Reading a minibinder's interface with a PRD domain-containing protein

The surface this binder covers, on a PRD domain-containing protein from Bacillota, is mostly helical. One stretch mixes hydrophobic side chains with acidic ones, and another presents tyrosine, leucine and histidine. The binder is a 75-residue miniprotein that meets this surface with two helices.

The target sequence, which may be one domain of the protein: MIQEKLTVLKTANVIDEAVYQYMQEVLSVLETKELVEKSEVFMTHLAMATARQQKGESVGALDALIVEQMKAETQYEEAVAIWHELAALAPVTFHEDELAYLYLHLCTMLAED

The starting binder: MSEARRRRAEEKIRRLAESIERLRQQPVGPHAGAILGLGRRRARVIGEDLLPEEREALEELVRRYERYIEEQLAQ

Backbone model:
């Protein structure tokens, strides 16, 4: 499950202790929203994105037309609101290019039944 | 359906088709599944304003992207 995956990432040094603890805080927030069962893909990408920010690594921009379509989704505003809560806990600041992908995965998680 | 509503629906189809075709020109990355899901959801909404033939064409466009992803992952 997601806890086992996070442990593997930590043991393999893909994420450090600070990122691992951040993931635990994020799971606590998602638990209060009843989103944990749907969160594995989002959590995996968040862990990797956070580690990239620690290392100063960048990602390519999400296609602009995809961003336009994402913003038309009914769940987009909720995704942004959730992200503001999660960003407040983060040990890094996220580049705009990373945020687009995080919103994409949040929208996907929120669209699942 | 008014002419204006039809023109808006046709524009949405064209833009979605352009987006999907651009994605098919890129390597499949770790976000392909989320992008496919978004495409499916957008096609469903846009399809409500379309004639049956147009809706089927839009659905086939999304299926072509799905097949492209599957082919890339199988390599």
């Amino acid at each position: 499950m997601i806890q086992e995956k996070l442990t593997v990432l930590k043991t393999a040094n893909v994420i450090d202790e600070a990122v691992y603890q951040y993931m635990q805080e994020v799971l606590s927030v998602l638990e209060t929203k009843e989103l944990v069962e749907k969160s594995e893909v989002f959590m995996t990408h968040l862990a990797m994105a956070t580690a990239r920010q620690q290392k100063g690594e960048s990602v390519g921009a999400l296609d602009a037309l995809i961003v336009e379509q994402m913003k038309a989704e009914t769940q987009y505003e909720e995704a942004v609101a959730i992200w503001h809560e999660l960003a407040a806990l983060a040990p890094v600041t996220f580049h705009e290019d990373e945020l687009a992908y995080l919103y994409l995965h949040l929208c996907t998680m929120l669209a699942e039944d | 359906m008014s002419e204006a509503r039809r023109r808006r629906a046709e524009e949405k189809i064209r833009r979605l088709a352009e987006s999907i075709e651009r994605l098919r020109q890129q390597p499949v990355g770790p976000h392909a599944g989320a992008i496919l899901g978004l495409g499916r959801r957008r096609a469903r909404v846009i399809g409500e304003d379309l004639l049956p033939e147009e809706r089927e064409a839009l659905e086939e466009l999304v299926r072509r992207y799905e097949r492209y992803i599957e082919e890339q992952l199988a390599q």

The binder's first helix lies along target residues Asp63, Leu65, Ile66 and Glu68. Its second runs from target Tyr101, Leu104 and His105 across to Gln69, Met70 and Glu73. All structures and outcomes here are computed by a model, and none has been checked by experiment. Each candidate mutates the baseline, meaning the best binder so far, and is compared with it.

Q: What happens when arginine 41, in the second helix, changes to asparagine?

A: The candidate is far less likely to bind, by the model. Arg41 forms a salt bridge with target Glu73 and rests against target Ala111. Short, neutral asparagine probably cannot replace either contact, though the model finds no reliable placement in which to check.

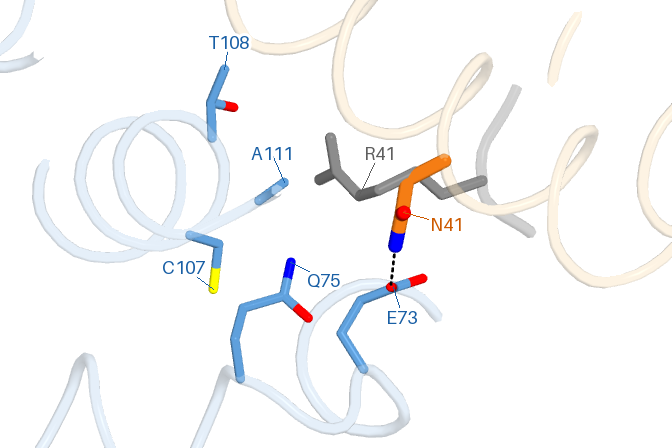
Arginine 41 to asparagine, with the old side chain gray, the new one orange and target residues, including Glu73 and Ala111, blue. The close-ups each come from a single predicted structure, whose polar contacts are dashed; a bond that most other predictions lack is treated as absent in the text.

Q: How about glutamate 18 to tyrosine in the first helix, with leucine 38 to lysine in the second?

A: Predicted binding becomes much less likely. Glu18 only grazes target Leu65, whereas Leu38 nestles among target Gln69, Met70 and Glu73. Burying a charge there may be costly, but the new complex is uncertain and the two mutations cannot be separated.

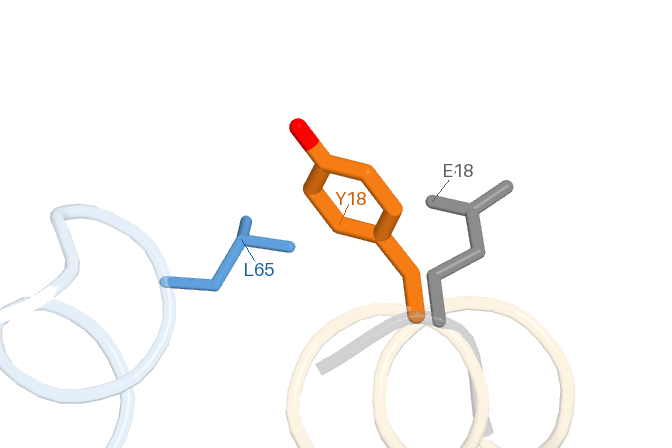
Glutamate 18 to tyrosine near target Leu65, overlaid on the baseline pose.

Q: Does changing alanine 34 to glycine, in the second helix, matter?

A: Yes, the model rates this candidate far less likely to bind and cannot place it with confidence. The methyl group of Ala34 sits against target Leu104. Glycine removes that group and tends to loosen helices, and either effect could explain the result.

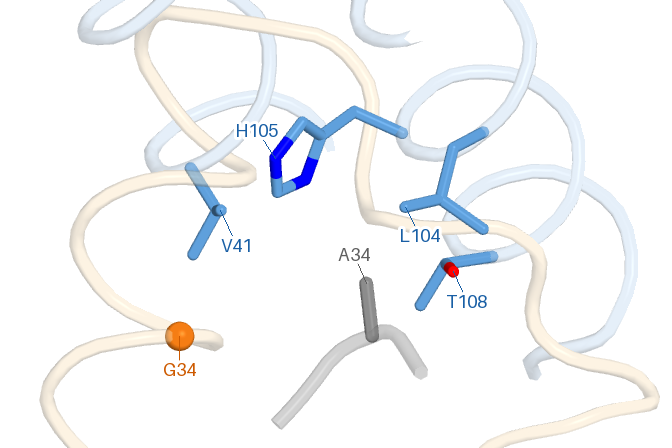
Alanine 34 to glycine near target Leu104, His105 and Thr108, overlaid on the baseline pose.

Q: What of alanine 34 to leucine, together with isoleucine 35 to arginine?

A: This pair is much less likely to bind, by the model, and has no dependable pose. Leucine may crowd target Leu104 where alanine fits. Arginine, meanwhile, brings charge to a spot where Ile35 brushes the hydrophobic target residues Leu62, Ile66 and Leu104.

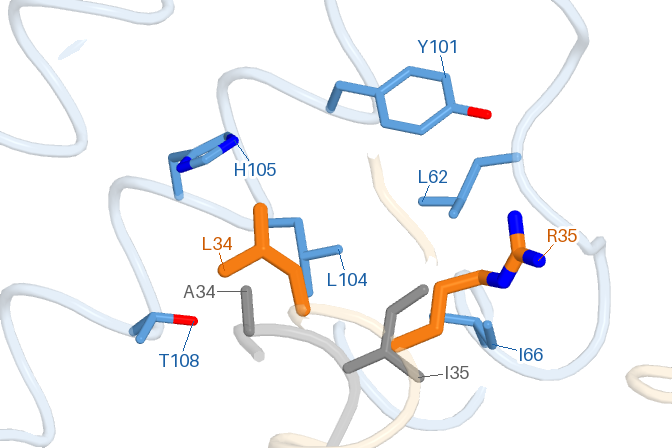
Alanine 34 to leucine and isoleucine 35 to arginine, with target Leu62, Ile66 and Leu104.

Q: Suppose we change arginine 22 to proline and arginine 42 to methionine, one in each helix?

A: The modelled chance of binding falls sharply, leaving the arrangement unresolved. Arg22 makes a salt bridge with target Asp63, while Arg42 makes one with target Glu73 and hydrogen bonds to target Gln69. Both positive charges disappear, and proline may also distort the first helix.

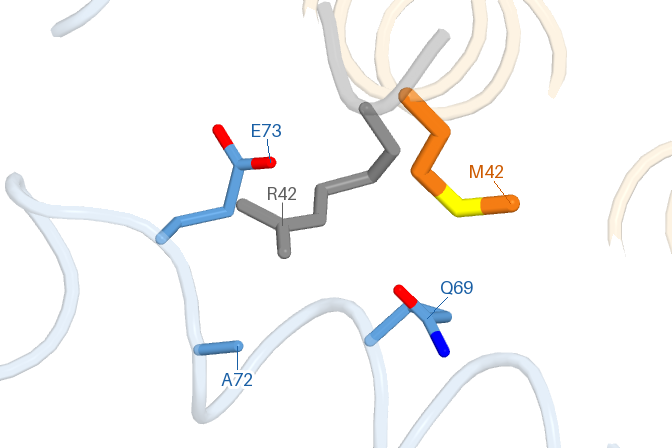
Arginine 42 to methionine, with target Gln69, Ala72 and Glu73.

Q: How does glutamate 18 to arginine fare alongside leucine 38 to asparagine?

A: It is far less likely to bind, according to the model, and no new contacts can be trusted. Small, polar asparagine seems a poor substitute for leucine against target Met70. Position 18, beside target Leu65, changes too, so the blame remains undivided.

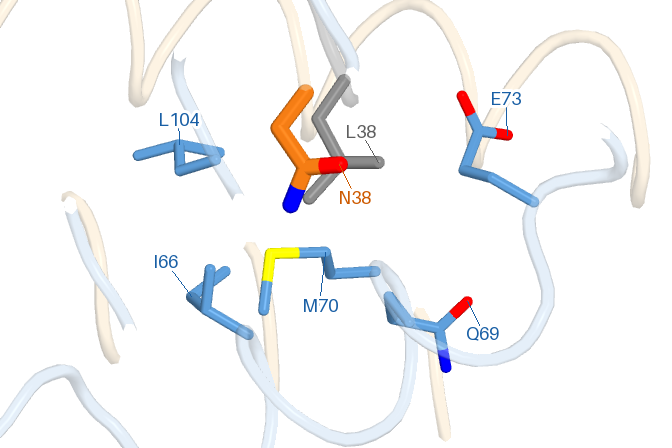
Leucine 38 to asparagine near target Gln69, Met70 and Glu73, overlaid on the baseline pose.

Q: And histidine 31 to glutamate, early in the second helix?

A: The model makes binding much less likely and settles on no clear pose. His31 lies against target Tyr101 and hydrogen bonds to target His105. Glutamate lacks the ring and adds negative charge near an already acidic surface, which plausibly accounts for the loss.

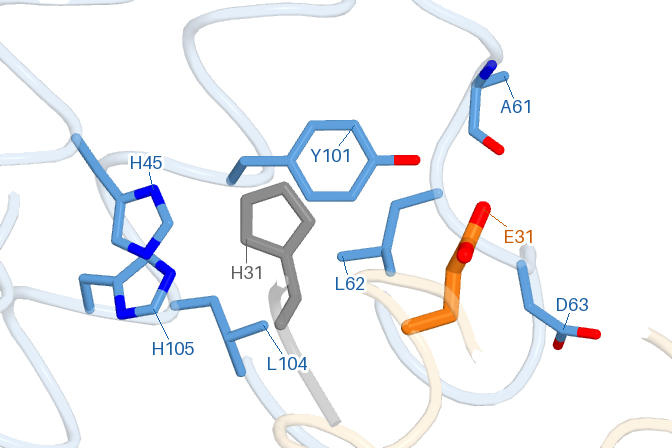
Histidine 31 to glutamate near target Tyr101 and His105, overlaid on the baseline pose.

Q: What follows from changing arginine 41 to proline?

A: Binding is far less likely in the prediction, with no reliable placement. Proline cannot form the salt bridge to target Glu73, and its missing backbone amide hydrogen probably unsettles the helix beside target Ala111.

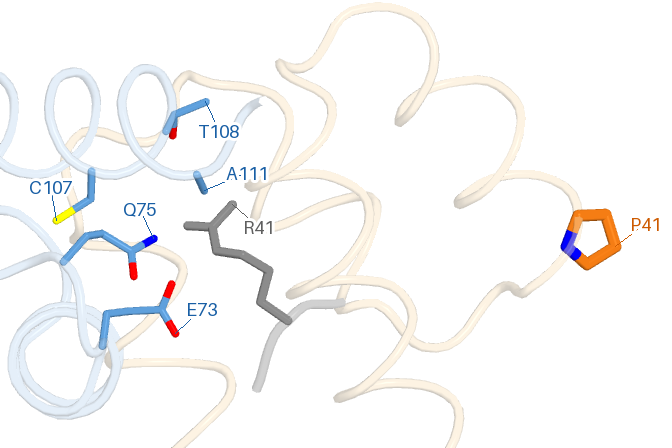
Arginine 41 to proline near target Glu73 and Ala111, overlaid on the baseline pose.

Q: What does leucine 23 to isoleucine do in the first helix?

A: The candidate is about as likely to bind as before, by the model. Both side chains contact target Ile66, and their matching size and hydrophobicity appear to make them interchangeable here. The starting binder remains the baseline.

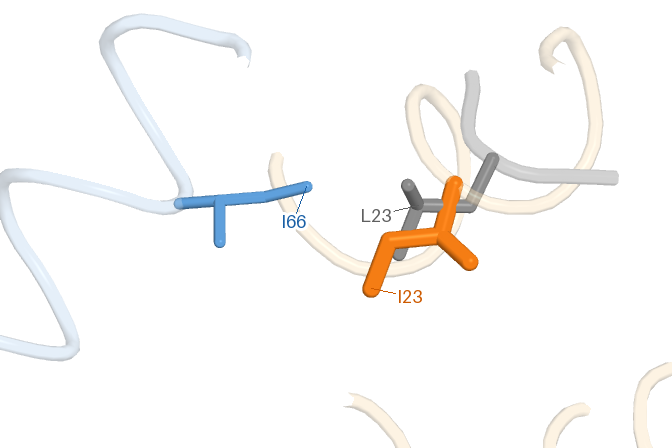
Leucine 23 to isoleucine beside target Ile66.

Q: What if we change glutamine 26 to lysine, in the loop between the helices, and glycine 39 to phenylalanine, in the second helix?

A: The model finds this candidate far more likely to bind, and both mutations enter the baseline. Neither original residue keeps a steady hold on the target. Now Lys26 forms a salt bridge with target Asp63, and Phe39 lies against target Ile66, plausibly covering hydrophobic surface that glycine leaves open. Binder Glu18 and Leu23 also gain contacts with target Leu65 and Asp63, respectively, while binder Arg42 loses target Glu73. This comparison alone cannot divide the credit.

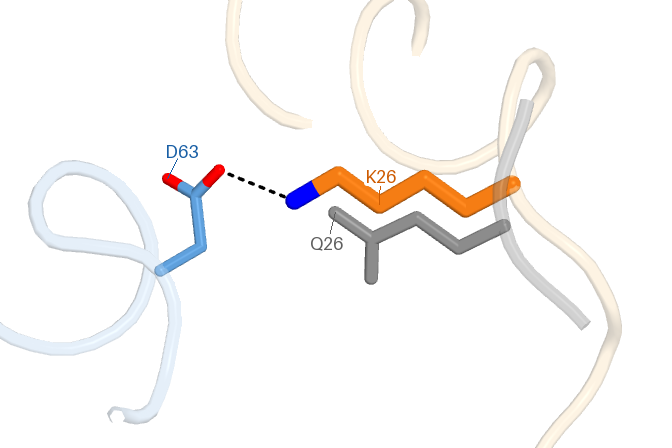
Glutamine 26 to lysine beside target Asp63.

Q: Where do arginine 41 to tyrosine and arginine 42 to leucine take us?

A: To a candidate much less likely to bind, by the model, and without a convincing pose. The arginines supply a salt bridge to target Glu73 and a hydrogen bond to target Gln69. Uncharged, largely hydrophobic replacements probably suit this polar patch poorly.

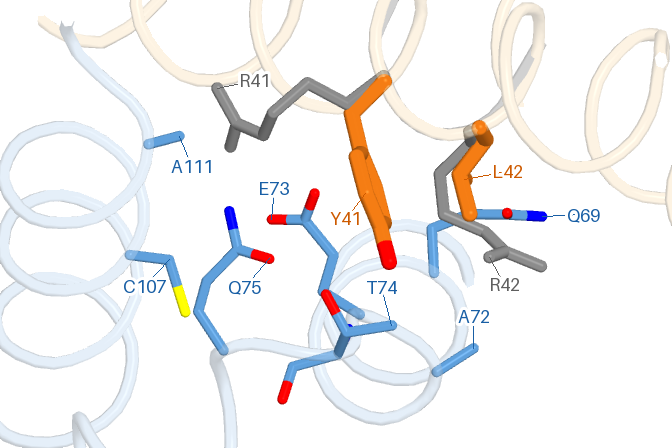
Arginine 41 to tyrosine and arginine 42 to leucine near target Gln69 and Glu73, overlaid on the baseline pose.

Q: What about glutamate 18 to leucine by itself?

A: Predicted binding becomes more likely, and the mutation is kept. Both residues touch target Leu65, so the partner stays the same. The likely advantage is that a hydrophobic side chain now meets it in place of an acid.

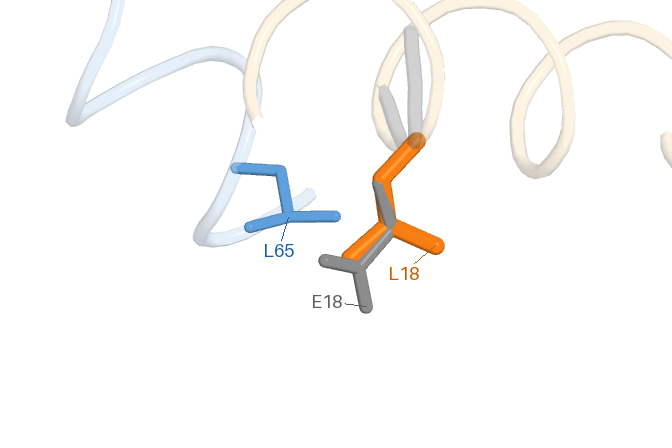
Glutamate 18 to leucine beside target Leu65.

Q: One residue along, what comes of serine 19 to alanine?

A: This candidate is more likely to bind, by the model, and becomes the baseline. Ser19 only skims target Leu65, Ile66 and Gln69, while Ala19 settles against Leu65. Alanine favors helices and has no hydroxyl to bury, and either property may help.

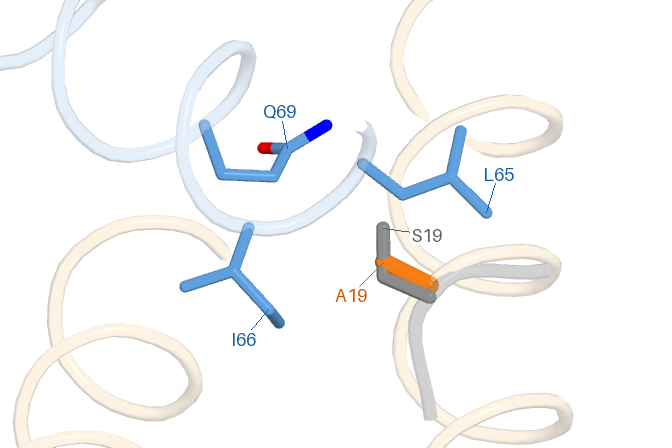
Serine 19 to alanine, with target Leu65, Ile66 and Gln69.

Q: What happens on returning lysine 26 to glutamine?

A: The modelled likelihood of binding is essentially unchanged, so the baseline keeps lysine. A hydrogen bond to target Asp63 replaces the salt bridge. The charge seems dispensable here, which suggests that Phe39 supplies most of the gain from the earlier pair.

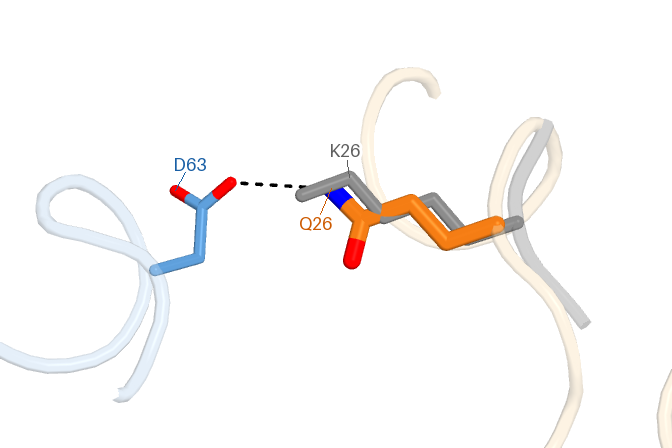
Lysine 26 to glutamine beside target Asp63.

Q: How does the binder respond to leucine 23 to tryptophan?

A: It is less likely to bind, the model says. Trp23 keeps leucine's contacts with target Asp63 and Ile66 and adds target Leu62, while binder Ile35 gains target Leu104. These contacts do not explain the decline, but they show that touching more of the target need not help.

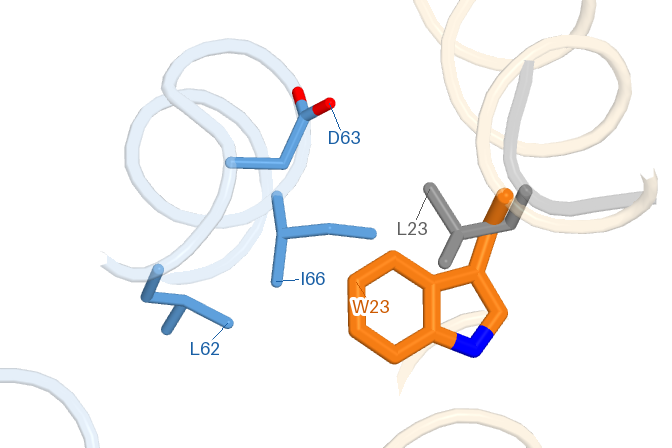
Leucine 23 to tryptophan, with target Leu62, Asp63 and Ile66.

Q: Suppose we combine alanine 19 to tryptophan with alanine 34 to threonine?

A: The computed chance of binding drops steeply. Trp19 reaches beyond target Leu65 to Ile66 and Gln69, and Thr34 beyond target Leu104 to His105 and Thr108. Binder Arg42 regains its salt bridge with target Glu73, but binder Phe39 and Leu16 lose target Ile66 and Gln69, respectively. Bulk at one or both positions may wedge the helices out of their fit.

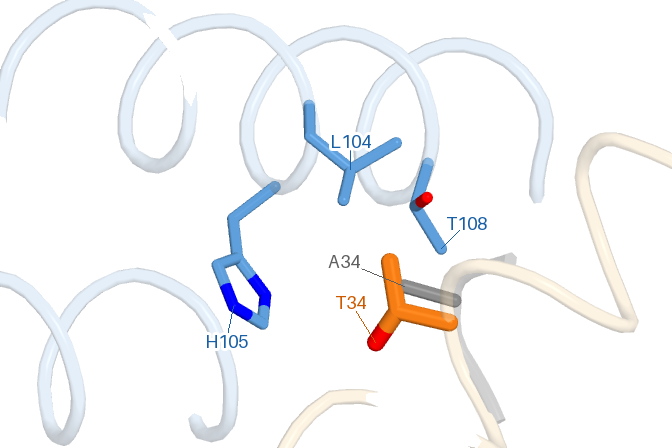
Alanine 34 to threonine, with target Leu104, His105 and Thr108.

Q: How does arginine 41 to proline fare on the present baseline?

A: Again the candidate is far less likely to bind, by the model, and cannot be placed reliably. Gains elsewhere apparently cannot offset losing the salt bridge to target Glu73 and putting proline inside a helix.

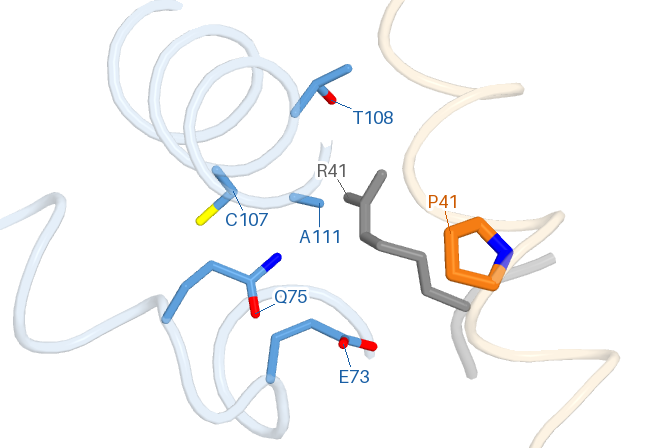
Arginine 41 to proline, with target Glu73 and Ala111.

Q: What do isoleucine 13 to alanine and leucine 23 to alanine, both in the first helix, do together?

A: They make predicted binding more likely, and both are carried forward. Position 13 has no lasting target contact before or after. Ala23 gives up target Asp63 and only brushes target Ile66. Elsewhere, binder His31 gains target His45 and binder Leu38 gains target Leu104, while binder Arg42 leaves target Ala72. Smaller side chains may let the second helix seat differently, though neither mutation can be credited alone.

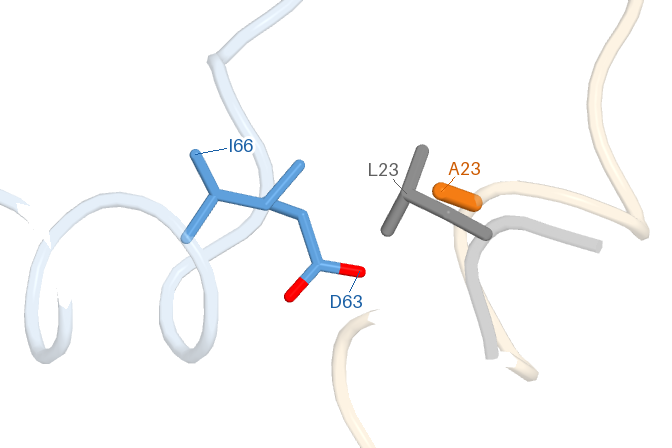
Leucine 23 to alanine, with target Asp63 and Ile66.

Q: What about two loop mutations, lysine 26 to glutamine and leucine 51 to serine?

A: By the model, binding is about equally likely, and neither is kept. Lys26 by now only grazes target Asp63, and glutamine makes no stable contact. Position 51 does not engage the target in either form. Binder Leu18 loses its contact with target Leu65, at no evident net cost.

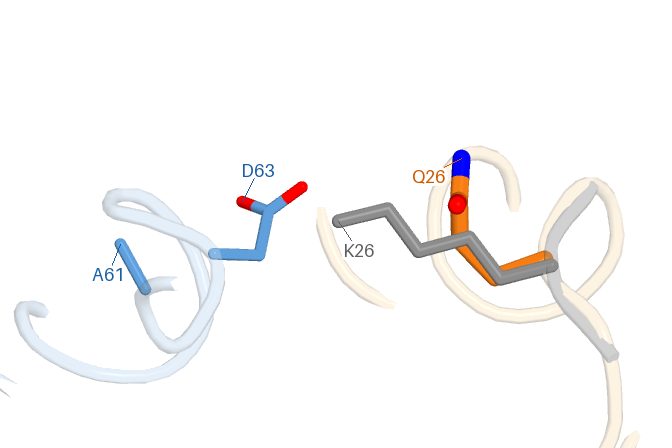
Lysine 26 to glutamine, with target Ala61 and Asp63.

The best design overall is: MSEARRRRAEEKARRLALAIERARQKPVGPHAGAILGLFRRRARVIGEDLLPEEREALEELVRRYERYIEEQLAQ

It differs from the start in carrying Ala13, Leu18, Ala19, Ala23, Lys26 and Phe39. The model places it confidently and rates it far more likely to bind than the starting binder.

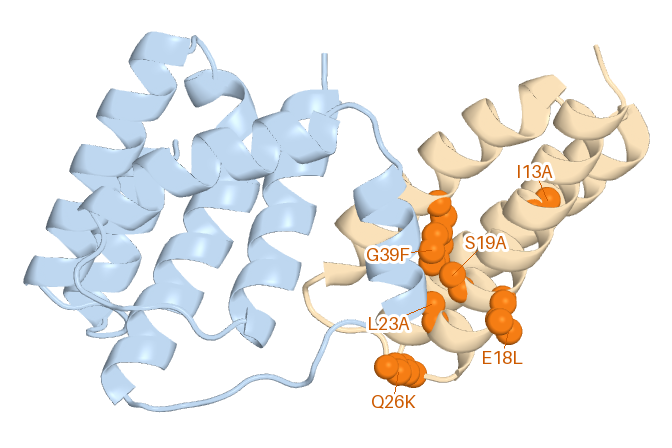
The whole final complex, with the target pale blue, the binder pale orange and the side chains that differ from the start as orange spheres.

For this target, the predictions favor a hydrophobic center flanked by polar contacts. Binder Leu18 and Ala19 cover target Leu65, binder Ile35 and Phe39 cover target Ile66, and binder Leu38 reaches target Met70 and Leu104. Around them, binder Arg15, Arg22 and Arg41 pair with target Glu68, Asp63 and Glu73, respectively. Binder Arg42 hydrogen bonds to target Gln69, and binder His31 sits among target His45, Tyr101 and His105. Single mutations give the clearest support for arginine at 41, histidine at 31, leucine at 18 and alanine at 19 and 34, while the case for Leu38 and Phe39 rests on paired changes.

The predictions accept lysine or glutamine at binder position 26 and small to medium aliphatic side chains at 23. They disfavor tryptophan at 23, glutamate at 31, glycine at 34 and proline within the contacting helices. Less directly, they also argue against added bulk at 19 and 34, polar residues at 35 and 38, and giving up the arginines at 22 and 42.